# Reading a minibinder's interface with an EF-hand protein

The target is an EF-hand domain-containing protein from Agaricomycotina: MTSTQLLDEEGAITVKFEECLKAIFAKYCTPKSTDGSLSKDAHLTDEGLDAFAKDTNGSPFSQETKDEILEFMDATEDGFLTFKGFLQVYQLQTENDEEETWKDLSRHGYDRSLEK

The starting minibinder has 63 residues: SAEFIREARELAEELMADPELAAAYRSSLAGALKLYHAQLEYEENPDDEEVREVYEAYKEIQQ

Backbone model:
């Protein structure tokens, strides 16, 4: 049984992984998507990031972890995580420990083929 | 920053003394972020021995 590739040979997020991450991000983003597409200014508020972390990990991120995410990943001028920033988080996590990313995907209903 | 490096060194010492804590940290996003932060500090200050030592410590912890 083979798992679908999350990162390509250059370490970039694959198209299929990005689509899964977009669907996950959309659950928590502001403004809310009504047609499955993200608005240009879509971002995670503090509450959105907490909700994502609670659903995915069982608890909100610590403030230290949130501060580091927002320090290093793409964010709005007001300091909220963008979709690009969300992709950067997952690229880092997947490079560090791909199995943690598979656990996250599984919690959101995706199998190892990135299908629901 | 010098504050990050001091705090990172203290945490690295704690992790090196506690293998179960280190194992949990190694797989976490928090651990990945610390290694990334330490790497950026090293890339900006490659001649600073303390920065290098912290980066090498986190590389060893994270494998």

The site combines a hydrophobic surface, including target F61, F72, V89 and L92, with acidic E64 and E68 and a polar patch at N96, D97 and E100. The binder's third helix supplies most of the starting contacts.

Every structure and binding effect here is computed, and none of these binders has been made or tested. Each round applies mutations to the binder, always beginning from the best design so far.

## The third helix and its neighbors

Binder A32 rests against target L92 and N96, and binder H37 against target F72. Does A32N/H37F hurt binding? Yes, predicted binding falls below that of the start. No reliable pose emerges, so contacts cannot tell us which mutation is responsible.

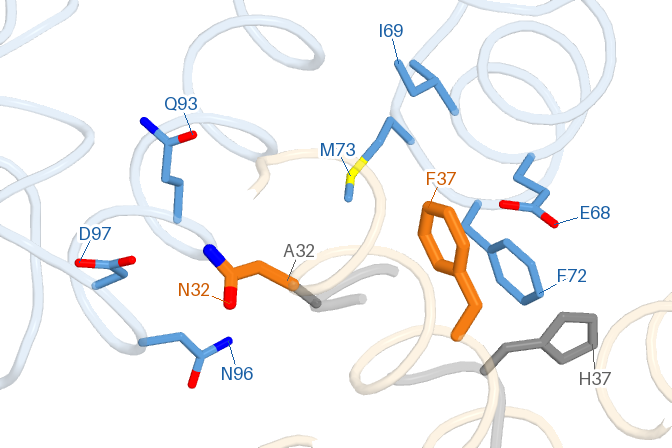
A32N/H37F near target F72 and N96, with old side chains gray, new ones orange and target residues blue. Dashes in these pictures mark polar contacts in a single prediction; a bond that most other predictions lack is treated as absent in the text.

Binder R26 makes a backbone hydrogen bond with target N96, binder L29 touches target F61 and V89, and binder K34 forms salt bridges with target E64 and E68. Could R26N/L29M/K34L give a tighter hold? No, the predicted hold is looser, and the binder's placement becomes uncertain. Leucine cannot replace lysine's charge pairing, which may contribute.

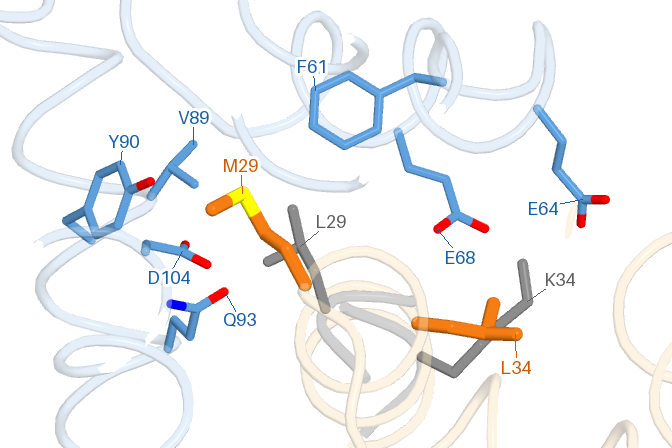
L29M/K34L with target F61, E64, E68 and V89.

Binder S27 lies against target E100, while binder L29 meets target F61 and V89. True or false: S27M/L29S strengthens binding? False; modelled binding weakens, with no dependable pose. Small, polar serine is probably a poor substitute for leucine on a hydrophobic patch.

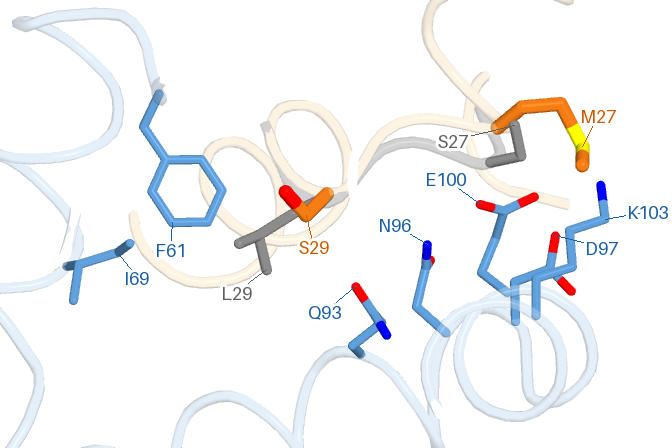
S27M/L29S laid onto the earlier design's pose, near target F61 and E100.

Neither A24 nor G31 of the binder keeps contact with the target. Does A24E/G31F hurt binding? No, it helps greatly in the prediction, and this becomes the best design so far.

Binder E24 makes no lasting contact and F31 only grazes target N96, although binder L33 now reaches target I69. These contacts hardly explain so large a gain. One possibility is that replacing flexible glycine steadies the third helix, but neither mutation is tried alone.

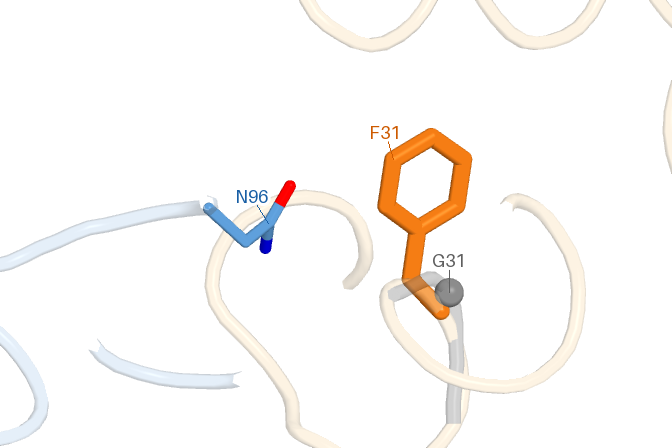
G31F beside target N96.

## The hydrophobic face

With A24E/G31F carried forward, binder F4 has no stable target partner, L35 brushes target N96, and binder Y36 leans on target F72 and L92. Could F4M/L35M/Y36A tighten the hold? No, a much looser hold is predicted. Neither methionine engages the target, and alanine scarcely reaches the tyrosine's former partners. Losing the ring's broad packing surface is the likeliest cause.

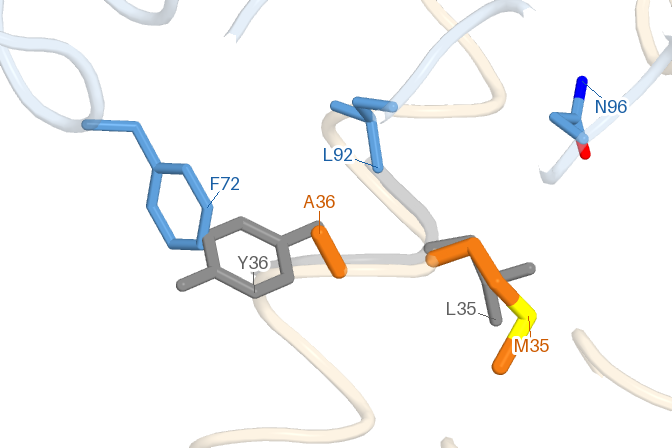
L35M/Y36A with target F72, L92 and N96.

Binder L29 now sits against target F61, I69 and V89, and binder K34 pairs with target E64 and E68. True or false: L29Q/K34T strengthens binding? False; computed binding is far weaker, and no convincing pose remains. Giving up a hydrophobic side chain and a positive charge plausibly removes two anchors together.

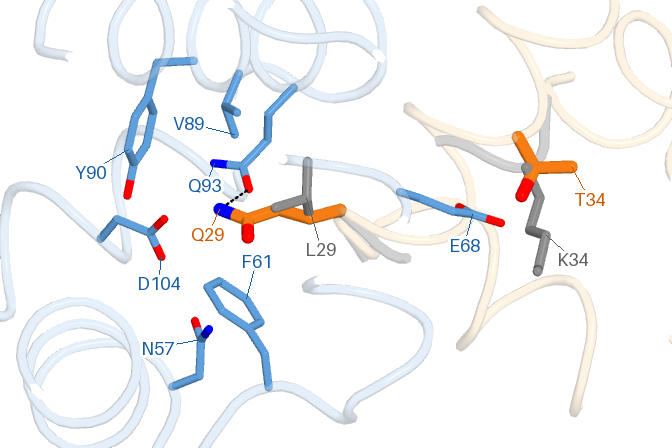
L29Q/K34T with target F61, E68 and V89.

Binder R26 and F31 meet target N96, through a backbone hydrogen bond and a light touch respectively, while binder H37 contacts target F72. Does R26M/F31Y/H37P hurt binding? Yes, predicted binding suffers badly, and the binder cannot be placed reliably. Proline is the main suspect, since it lacks the backbone NH needed for helical hydrogen bonding.

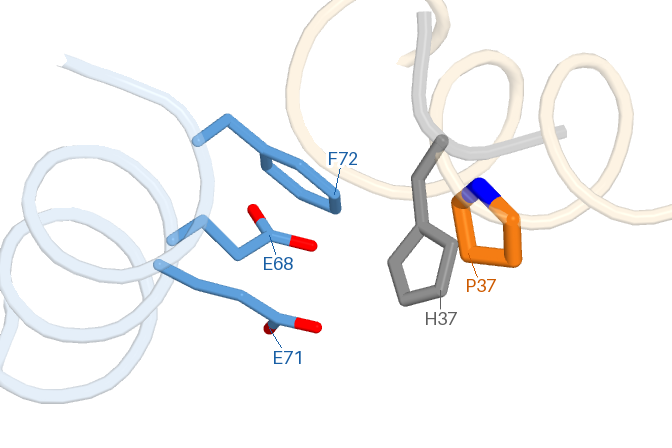
H37P laid onto the earlier design's pose, near target E68, E71 and F72.

## Along the target's acidic helix

Binder A30 skims target T65 and E68, and binder H37 rests on target F72. Could A30L/H37K give a tighter hold? No, the modelled hold loosens.

Binder L30 contacts target E64, and binder K37 keeps the contact with target F72 while adding a salt bridge to target E71. However, binder K34 loses both its packing and its salt bridge with target E68. The new contacts apparently do not repay that loss.

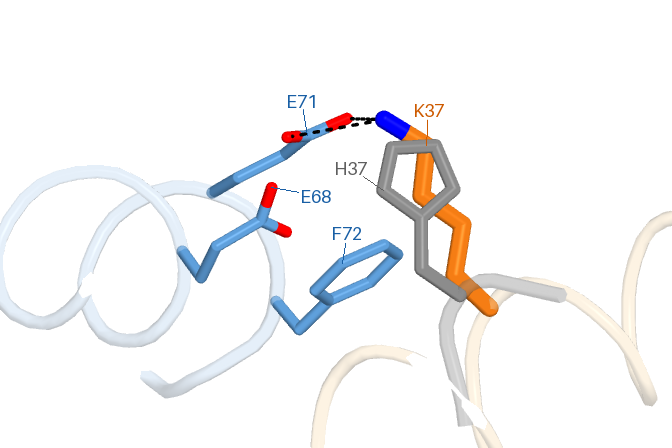
H37K with target E68, E71 and F72.

Binder E14 and A22 have no steady partners on the target, and binder H37 still lies on target F72. True or false: E14I/A22R/H37R strengthens binding? True, predicted binding improves, and these mutations join A24E/G31F in the best design so far.

Binder I14 and R22 stay out of regular contact. Binder R37 packs against target F72 and E68 and forms a salt bridge with the latter, while binder K34 keeps its own bridges. Arginine's long, flat-tipped, positive side chain seems suited to a spot both aromatic and acidic, though the other mutations may share the credit.

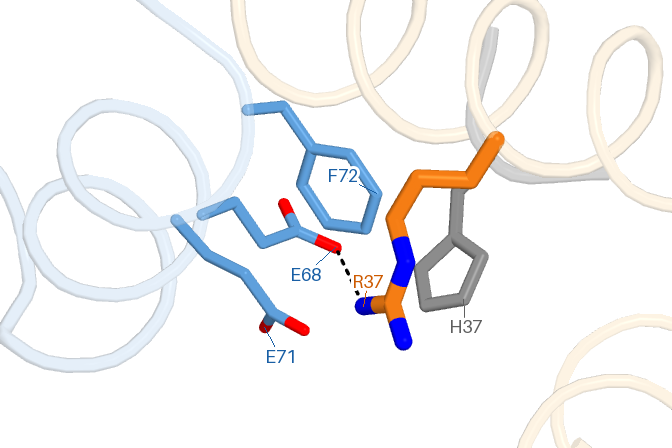
H37R with target E68, E71 and F72.

Binder A30 lightly touches target T65 and E68, whereas binder K59 has no lasting contact. Does A30S/K59L hurt binding? Yes, binding is expected to weaken. Serine keeps the same light touch and binder S27 gains packing against target D97, but binder K34 and R37 stop packing against target E68, and R37 loses its salt bridge there. That disturbance may explain the decline.

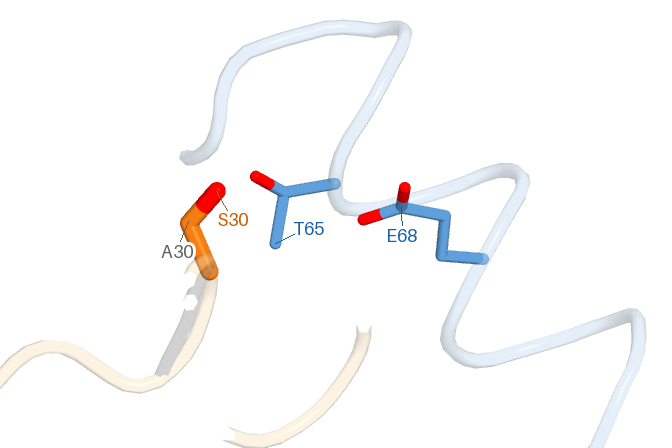
A30S beside target T65 and E68.

## The polar patch and the middle of the site

Binder S27 hydrogen-bonds to target D97 and touches E100. Binder A32 sits on target L92 and N96, and binder K34 bridges target E64 and E68. Could S27K/A32S/K34H tighten the hold? No, the computed hold is far looser.

New contacts do appear: binder S32 hydrogen-bonds to target N96, binder R26 pairs with target D97, and binder L29 reaches target I69. Yet binder H34 offers only a hydrogen bond to target E68, and binder K27 loses the bond to target D97 while approaching target K103. The lost salt bridges and repulsion between the lysines probably outweigh the gains.

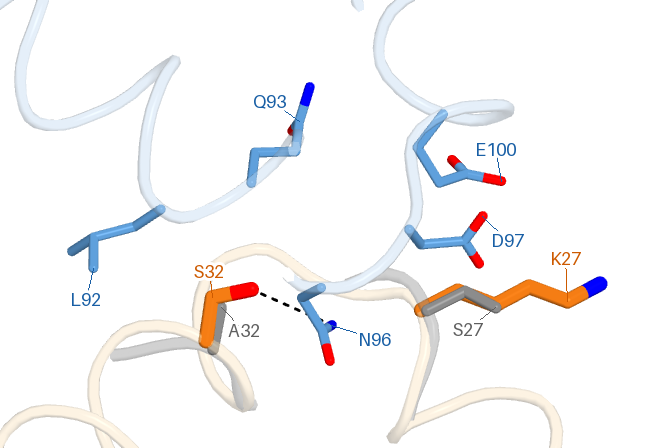
S27K/A32S with target L92, N96, D97 and E100.

Binder A30 grazes target T65 and E68, binder F31 grazes target N96, and binder L33 presses on target E68 and L92. True or false: A30Q/F31L/L33V strengthens binding? False; predicted binding drops sharply, leaving no trustworthy pose. Valine's shorter reach and weaker preference for helices could matter, but its effect is not isolated.

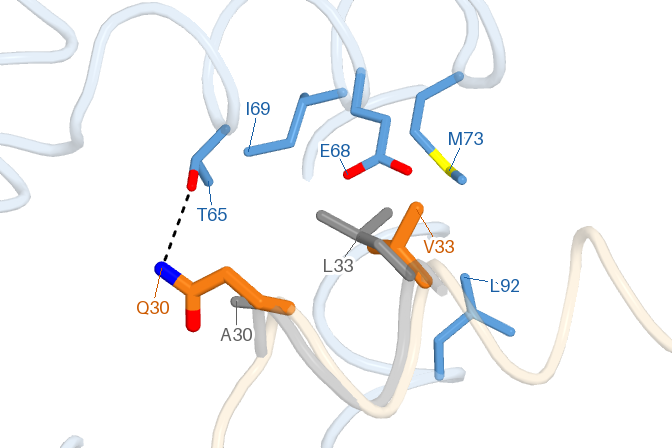
A30Q/L33V with target T65, E68 and L92.

Binder S28 and F31 both brush target N96, and binder L40 meets target F72. Does S28R/F31Y/L40F hurt binding? Yes, the predicted loss is large. The new side chains keep those contacts, and binder R37 gains a salt bridge to target E71. However, binder K34 and R37 lose packing against target E68, as binder Y36 does against target M73. The bulkier residues may shift how the helix sits.

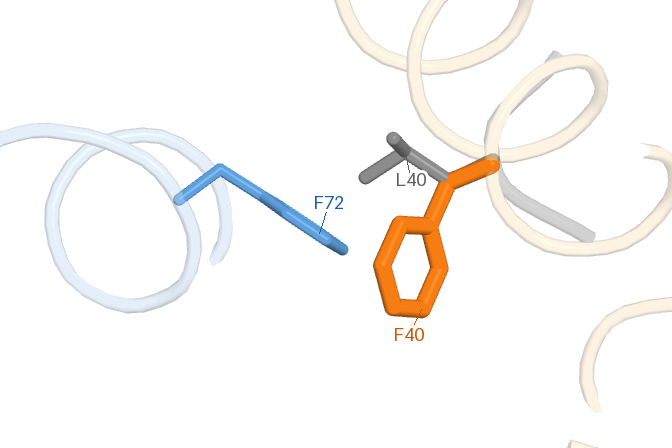
L40F beside target F72.

Binder A30 skims target T65 and E68, binder A32 fits against target L92 and N96, and binder L40 touches target F72. Could A30S/A32L/L40D give a tighter hold? No, a much looser one is expected, and the pose is unresolved. Leucine may crowd alanine's place, while aspartate would bring a negative charge to a hydrophobic ring.

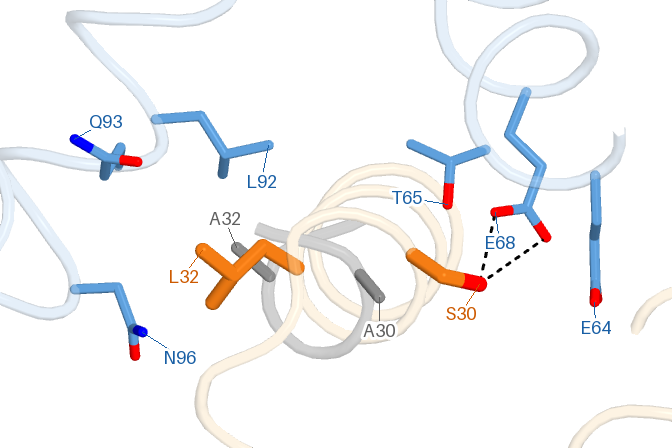
A30S/A32L with target T65, E68, L92 and N96.

## On and off the contact face

Binder M16 and A38 make no consistent target contact. True or false: M16L/A38L strengthens binding? False; predicted binding is essentially unchanged, and the mutations are not kept. Neither leucine engages the target. Binder K34 loses packing against target E68 but retains its salt bridges, suggesting that the charge pairing matters more.

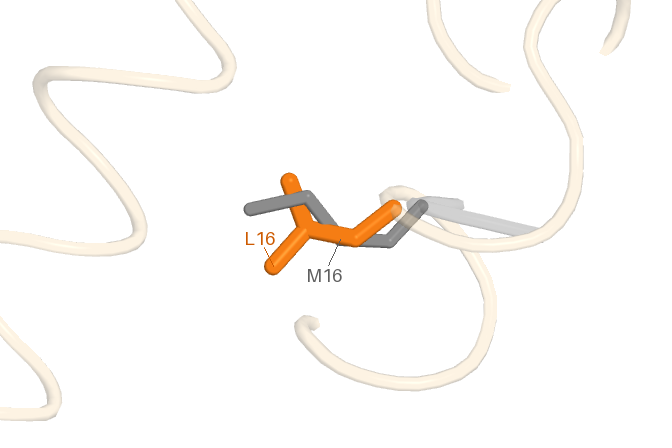
M16L, with no target residue near enough to be drawn.

Binder L29 rests on target F61 and V89, and binder K34 pairs with target E64 and E68. Does L29V/K34L hurt binding? Yes, modelled binding is far weaker, with no settled pose. Shortening the hydrophobic side chain while removing the charge probably undermines both attachments.

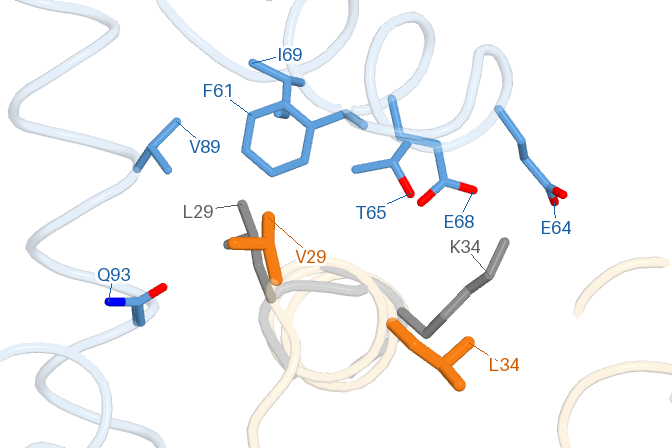
L29V/K34L with target F61, E64, E68 and V89.

## What this target wants

The best design overall carries E14I/A22R/A24E/G31F/H37R. It has a confidently modelled interface and is predicted to bind far better than the start.

Its sequence is: SAEFIREARELAEILMADPELRAEYRSSLAFALKLYRAQLEYEENPDDEEVREVYEAYKEIQQ

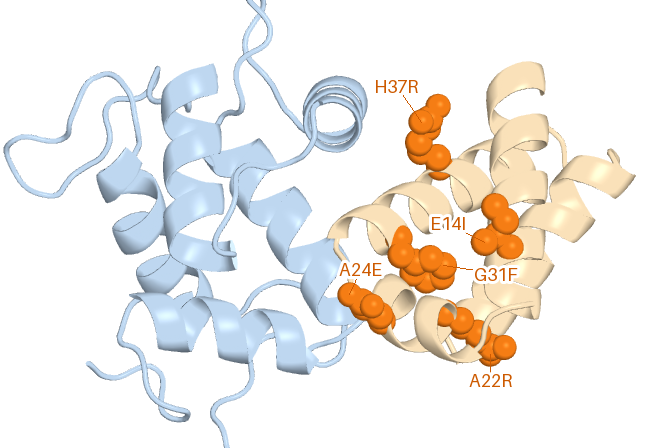
The whole final complex, with the target pale blue, the binder pale orange and side chains that differ from the start as orange spheres.

The predictions favor a helix with a well-fitted hydrophobic face: binder L29 against target F61 and V89, small A32 and longer L33 against target L92, and binder Y36 and L40 against target F72. They also favor positive charge from binder K34, facing target E64 and E68, and from binder R37, spanning target E68 and F72. At the polar patch, the favored design keeps hydrogen bonds from binder R26 and Q62 to target N96, and from binder S27 to target D97. It has phenylalanine in place of glycine at binder position 31, possibly for helix stability.

The predictions disfavor designs that shorten binder L29 or make it polar, remove the ring at position 36 or the charge at 34, enlarge position 32, put proline at 37, or bring a positive charge near target K103. Because these mutations come in combinations, each preference is an inference. Across the rounds, a new salt bridge accompanies better predicted binding only when the existing contacts with target E68 survive.